How can a small helical protein grip a row of beta strands? On holo-[acyl-carrier-protein] synthase, the target here, the site mixes greasy side chains with hydroxyls and backbone groups, so a binder must cover the former without stranding the latter away from water. All structures and outcomes described here are computed predictions, not laboratory measurements.

The target sequence: MNIRLEEGGFVLGVGTDLVDVERIRASHQRHGERFLDRVFTAVEQAYCLDHRNPYPHLAARFAAKEALSKAFSTGIGAEFAFTSLSVEHGERSQPLARLDAKGQALLEAVGGTNVLLSLTHTSTLAQAFVLIVRRPG

The starting binder, a 68-residue minibinder with three helices: GLSPAEAAEAERKFREAYEAMKKAYRKQGFKKVIGFEDFKDAFERLQKLAGLSHEDLAELLKAAFRAQ

Co-folded model of the target and the binder:
């Protein structure tokens, strides 16, 4: 990949994932809090469950984790768990990626400095787009 | 910025990449996909965050599809 950033640096990886919202709702109904705890951080759960319908928001976070695992080329597993990415929010409510130790190690191993996220959903579908970038100093 | 002609060409390339990705998801069993405008809006937000051109967005979408 040879895509340069306008302010310097490069795109090192890209990922996307599409998720049926009903898949997430059904998993939660079937498995309860165990499902939520395996896939989502406490911060993500607090944010999503504060909505009238949490499932599009949960589905978008699920898609973000899958998308980042594809951008790293690891998939979800020993090197990168669902909770290795936490989707959090900045001062302007924009989604921000927070990585645990596994996620940070992968980022550094590929030469990256940042993970950038974009999320979208309808009532029935959620999709995430992820970039791994290297920004200068 | 792009000239109007360059912007139109970048849009066309992005739509082509979107249609290829939509086809790939339908092969995976999805009955519906996110619509083009929602998809474009999400990528444009990513473009602003990263500082990328519209032409680069189309390349990114193609790369994401190939990485699957």
């Amino acid at each position: 990949m040879n895509i340069r950033l306008e302010e310097g640096g490069f795109v090192l990886g890209v990922g996307t994932d599409l998720v049926d919202v009903e898949r997430i709702r059904a998993s939660h109904q079937r498995h309860g809090e165990r499902f939520l705890d395996r896939v989502f951080t406490a911060v993500e759960q607090a944010y999503c469950l504060d909505h009238r319908n949490p499932y599009p928001h949960l589905a978008a976070r699920f898609a973000a984790k899958e998308a980042l695992s594809k951008a790293f080329s690891t998939g979800i597993g020993a090197e990168f768990a669902f909770t290795s990415l936490s989707v959090e929010h900045g001062e302007r409510s924009q989604p921000l990626a927070r990585l645990d130790a596994k996620g940070q190690a992968l980022l550094e191993a590929v030469g990256g400095t940042n993970v950038l996220l974009s999320l979208t959903h309808t009532s029935t579908l959620a999709q995430a787009f992820v970039l791994i970038v290297r920004r200068p100093g | 910025g792009l000239s109007p002609a360059e912007a139109a060409e970048a849009e066309r390339k992005f739509r082509e990449a979107y249609e290829a990705m939509k086809k790939a998801y339908r092969k995976q069993g999805f009955k519906k996909v996110i619509g083009f405008e929602d998809f474009k809006d999400a990528f444009e937000r990513l473009q602003k965050l990263a500082g990328l051109s519209h032409e680069d967005l189309a390349e990114l979408l193609k790369a994401a599809f190939r990485a699957q």

Each design makes replacements in the incumbent, the best binder so far, and is compared with it.

What happens when helix 2 takes two replacements, aspartate 38 to threonine and phenylalanine 43 to glutamine?

Result: Predicted binding is about the same, and the incumbent stays. Thr38 settles against the target's Thr120, which the aspartate only grazes, while Gln43 meets the target's Phe129 as the phenylalanine does. Other contacts come and go. In this pairing, at least, position 43 does not seem to need an aromatic ring.

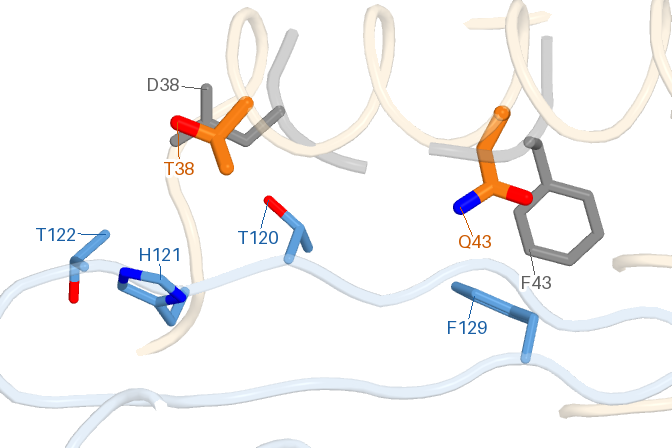
Aspartate 38 to threonine and phenylalanine 43 to glutamine, with old side chains gray, new ones orange, and target residues including Thr120 and Phe129 blue. Only one of the repeated predictions is pictured each time, with dashes for its possible hydrogen bonds; only those that persist from model to model count as bonds in the text.

What does alanine 63 to isoleucine do in helix 3?

Result: The design is predicted to bind about as tightly, so alanine stays. Ala63 brushes the target's Met1 and Val14, and isoleucine makes fuller contact with Met1. A chain end may be too mobile to reward the extra hydrocarbon.

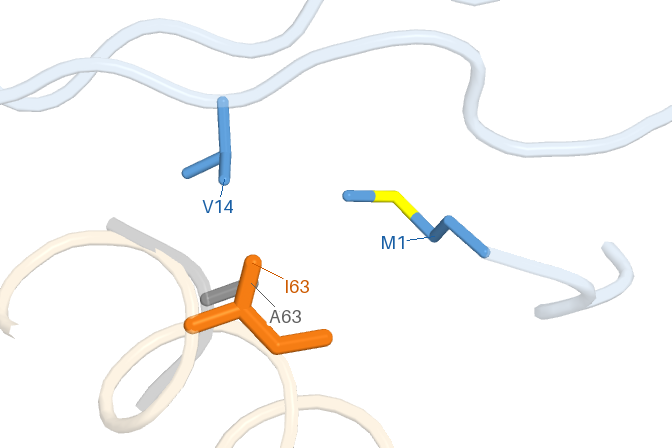
Alanine 63 to isoleucine, beside the target's Met1 and Val14.

How does isoleucine 34 to serine, in the loop between helices 1 and 2, fare?

Result: This design is predicted to bind far more weakly and is dropped. Ile34 rests on the target's Thr120 and Leu125, whereas serine holds no lasting contact. The small polar side chain probably leaves that patch uncovered.

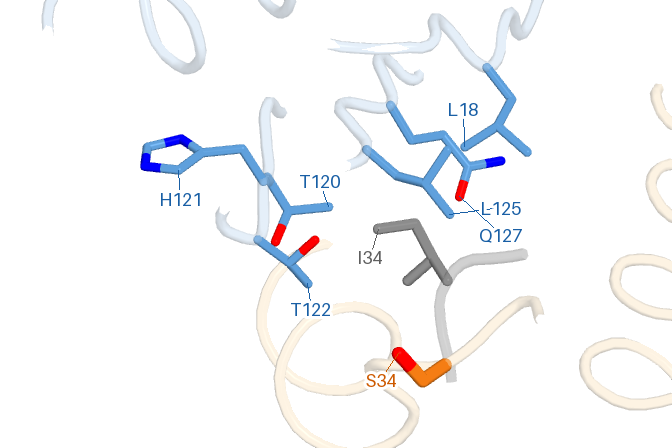
Isoleucine 34 to serine, near the target's Thr120, Leu125 and Gln127.

What about isoleucine 34 to arginine, together with leucine 49 to valine in helix 2?

Result: Far weaker binding is predicted, and neither is kept. In the incumbent, Ile34 covers the target's Thr120 and Leu125, and the backbone of Leu49 hydrogen-bonds to the target's Arg135. The new design cannot be placed reliably, so its contacts are unknown and neither replacement can be blamed alone.

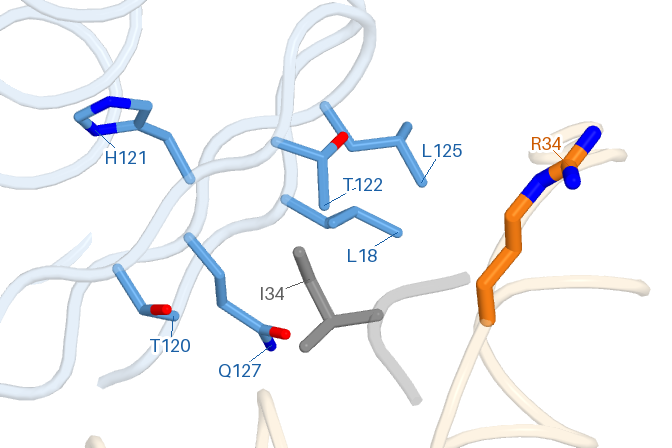
Isoleucine 34 to arginine, overlaid on the incumbent's pose near the target's Thr120 and Leu125.

What follows from leucine 52 to asparagine, in the loop before helix 3?

Result: The binder is predicted to hold far more weakly, so leucine remains. Leu52 lies against the target's Leu5 and Val11. With asparagine, no trustworthy arrangement of the complex emerges, plausibly because an amide is a poor partner for two hydrocarbon side chains.

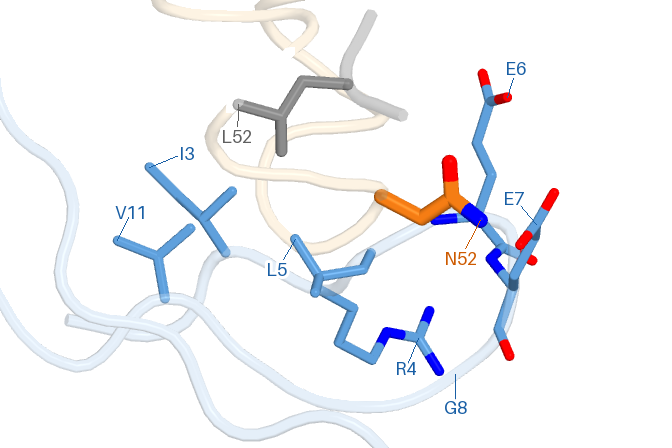
Leucine 52 to asparagine, overlaid on the incumbent's pose near the target's Leu5 and Val11.

How do isoleucine 34 to valine and, in helix 2, leucine 46 to phenylalanine work together?

Result: The design is predicted to bind far more weakly and is set aside. Valine, one carbon shorter, only skims the target's Thr120, Leu125 and Gln127. Phe46 keeps the leucine's target partners: Leu116, Leu117, Ser118, Phe129 and Leu131. Looser loop packing would fit the serine result, but crowding by the ring could also contribute.

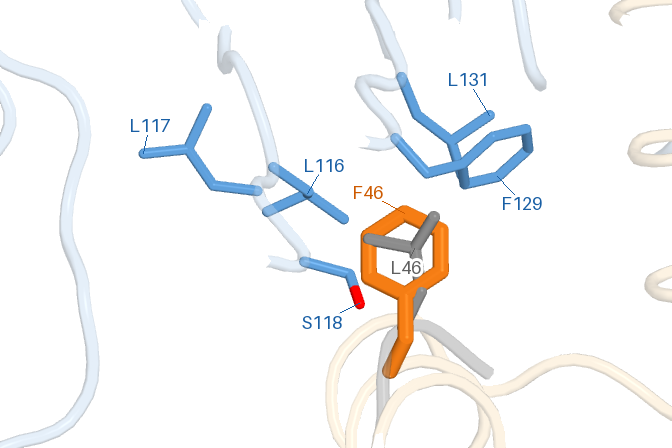
Leucine 46 to phenylalanine, among the target's Leu116, Leu117, Ser118, Phe129 and Leu131.

What is the effect of alanine 64 to valine in helix 3?

Result: Predicted binding hardly moves, and the incumbent stands. Valine keeps the alanine's contact with the target's Val14 and also reaches its Thr16. There appears to be room for a branched side chain, but little reward.

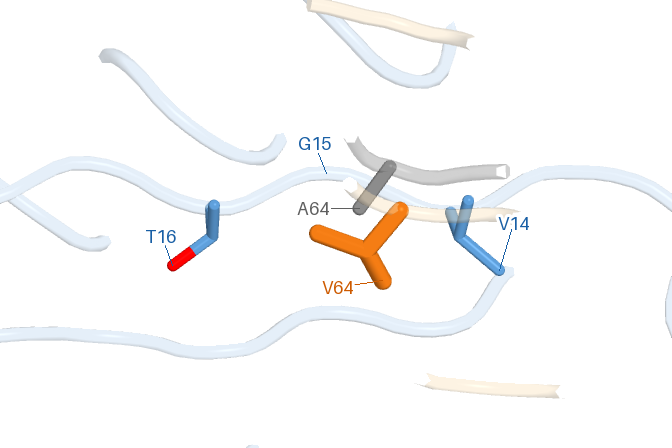
Alanine 64 to valine, beside the target's Val14, Gly15 and Thr16.

Earlier in that helix, what comes of aspartate 56 to asparagine?

Result: This design is predicted to bind more tightly and becomes the incumbent. Both side chains lean on the target's Ile3, but a neutral amide probably costs less than a carboxylate to shield from water. The binder's Phe30 also gains contact with the target's Leu125, and its Ser53 forms a backbone hydrogen bond to the target's Glu6.

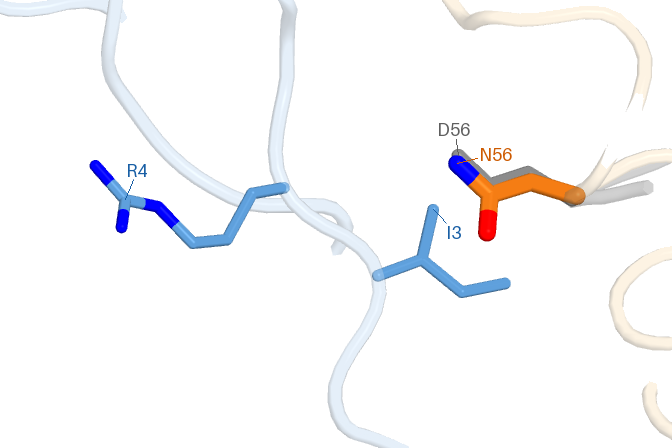
Aspartate 56 to asparagine, next to the target's Ile3 and Arg4.

Back in the loop after helix 1, how does lysine 32 to methionine fare?

Result: Binding is predicted to be much the same, and lysine is retained. Either side chain only brushes the target's Leu18 and Leu125, so this position probably sits too far out for its charge to matter much.

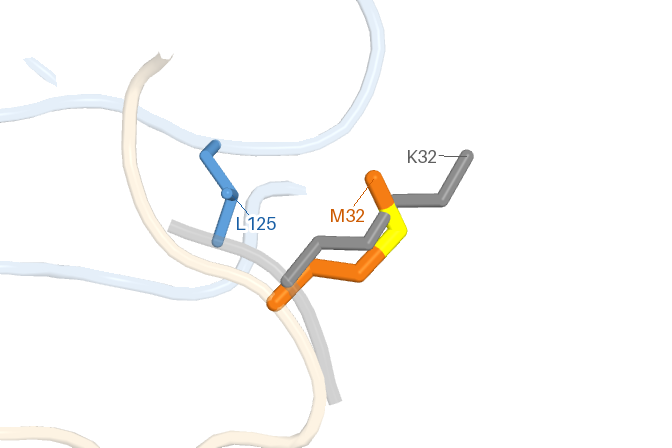
Lysine 32 to methionine, near the target's Leu125.

What happens with alanine 42 to histidine in helix 2?

Result: The design is predicted to bind more weakly and is not kept. Ala42 sits against the target's Thr120 and Phe129, with a backbone hydrogen bond to its Ser118. Histidine retains these partners and adds packing against the target's Ser118 and Leu119. The longer contact list does not explain the loss, though burying a bulky polar ring may carry a cost.

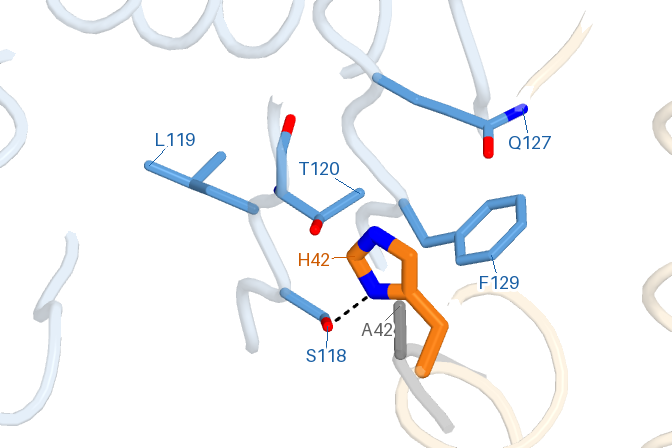
Alanine 42 to histidine, among the target's Ser118, Leu119, Thr120 and Phe129.

In helix 1, what does methionine 21 to alanine do?

Result: Predicted binding is essentially unchanged, so methionine stays. Met21 grazes the target's Gln127, and alanine makes no persistent contact, which suggests that this touch is worth little.

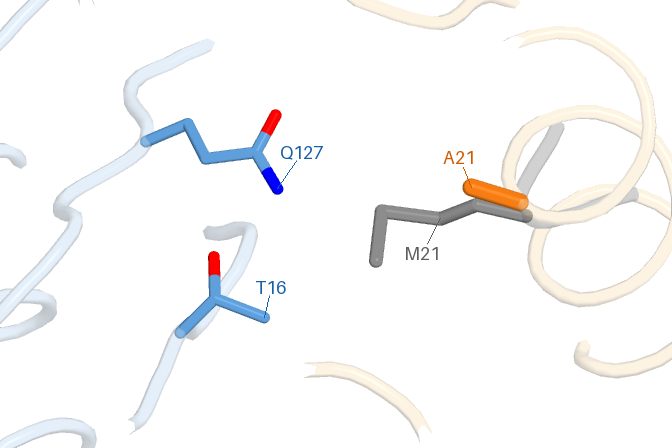
Methionine 21 to alanine, near the target's Thr16 and Gln127.

What of phenylalanine 14 to isoleucine in helix 1, paired with histidine 54 to tyrosine in helix 3?

Result: Tighter binding is predicted, and both replacements join Asn56 in the new incumbent. Neither position steadily touches the target before or after, and the hydrogen bond from the binder's Ser53 to the target's Glu6 disappears. The contacts do not account for the gain, and neither replacement can be credited alone.

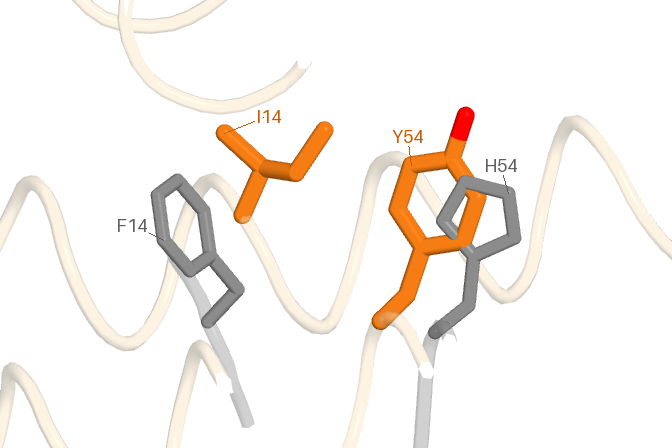
Histidine 54 to tyrosine and phenylalanine 14 to isoleucine, with no target residue close enough to draw.

How does alanine 50 to phenylalanine, at the end of helix 2, turn out?

Result: The design is predicted to bind far more weakly and is discarded. Ala50 lightly touches the target's Leu5, Leu116, Leu131 and Arg135. The ring presses on the target's Leu5, Leu116, Val133 and Arg135, while the binder's Phe30 loses the target's Leu125. The added bulk may act as a wedge that shifts the binder.

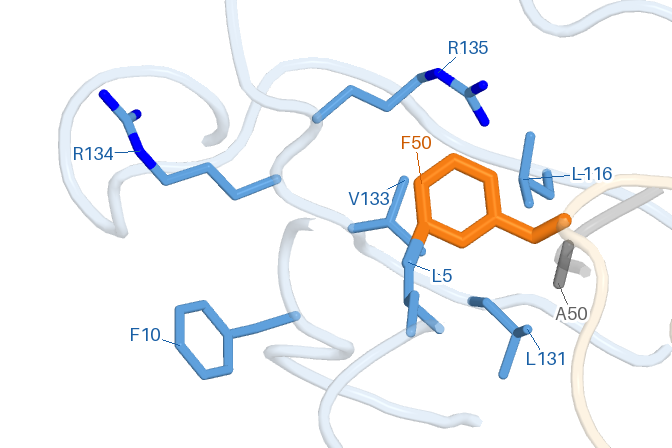
Alanine 50 to phenylalanine, among the target's Leu5, Leu116, Val133 and Arg135.

And what about alanine 50 to glutamine?

Result: Predicted binding is again far weaker, and alanine remains. Glutamine lies against the target's Leu5 and Leu116, and the backbone hydrogen bond between the binder's Gly51 and the target's Glu6 is lost. Since aromatic and polar replacements both suffer, size is the likely common cause.

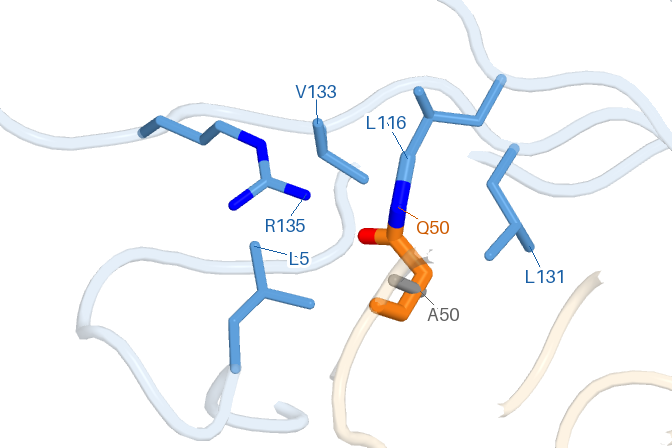
Alanine 50 to glutamine, among the target's Leu5, Leu116, Leu131 and Arg135.

One position earlier, what does leucine 49 to glutamine bring?

Result: The design is predicted to bind about as tightly, leaving the incumbent in place. Glutamine gives up the leucine's packing against the target's Leu116 but hydrogen-bonds to the backbone of its Leu117, and the bond to the target's Arg135 persists. The polar contact may roughly repay the greasy one.

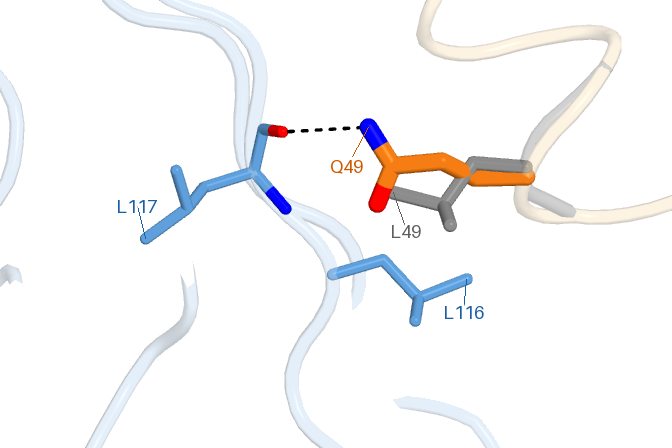
Leucine 49 to glutamine, beside the target's Leu116 and Leu117.

What happens when helix 2 changes arginine 45 to tyrosine?

Result: No clear change in binding is predicted, and arginine stays. Arg45 hydrogen-bonds to the backbone of the target's Leu119, whereas tyrosine rests on the target's Ser118. The binder's Gln68 also gains a hydrogen bond to the target's Lys70. These exchanges seem to balance.

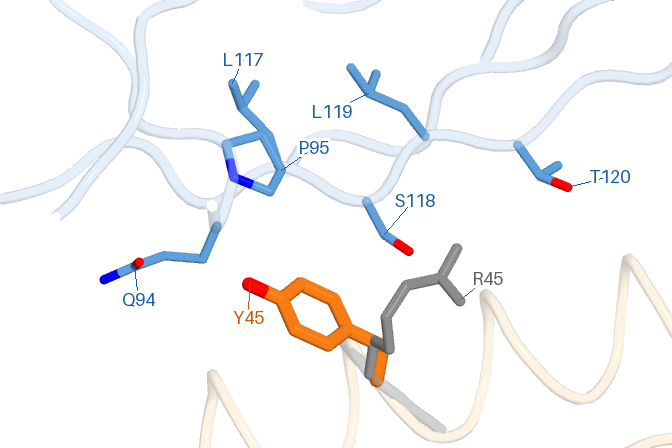
Arginine 45 to tyrosine, near the target's Ser118, Leu119 and Thr120.

The best design overall carries phenylalanine 14 to isoleucine, histidine 54 to tyrosine and aspartate 56 to asparagine. It is predicted to bind far more tightly than the starting binder, and its interface is modelled with confidence.

Its sequence: GLSPAEAAEAERKIREAYEAMKKAYRKQGFKKVIGFEDFKDAFERLQKLAGLSYENLAELLKAAFRAQ

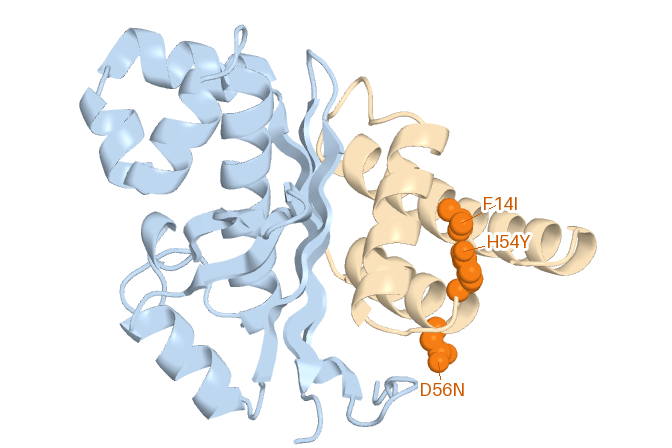
The whole final complex, with the target pale blue, the binder pale orange, and side chains that differ from the start as orange spheres.

For this target, the predictions favor a mostly hydrophobic face laid across the strands. The binder's Tyr25, Phe30 and Val33 cover the target's Leu18, while its Phe39, Ala42 and Leu61 surround the target's Phe129. The binder's Leu46 spans the target's Leu116, Ser118 and Leu131, and its Leu60 meets the target's Met1, Ile3 and Val11. Backbone hydrogen bonds from binder positions 42, 49 and 51 supplement this packing.

Within the binder, the predictions favor sizeable aliphatic side chains in the loops, namely isoleucine at 34 and leucine at 52, along with small alanines at 42 and 50 and neutral asparagine over aspartate at 56. They also favor Ile14 and Tyr54 as a pair, for reasons the contacts leave open. Positions 21, 32, 45, 49, 63 and 64 each tolerate the single replacement tried. The choices to avoid are small polar residues at 34 or 52 and bulk at 42 or 50, where touching more of the target comes with weaker predicted binding.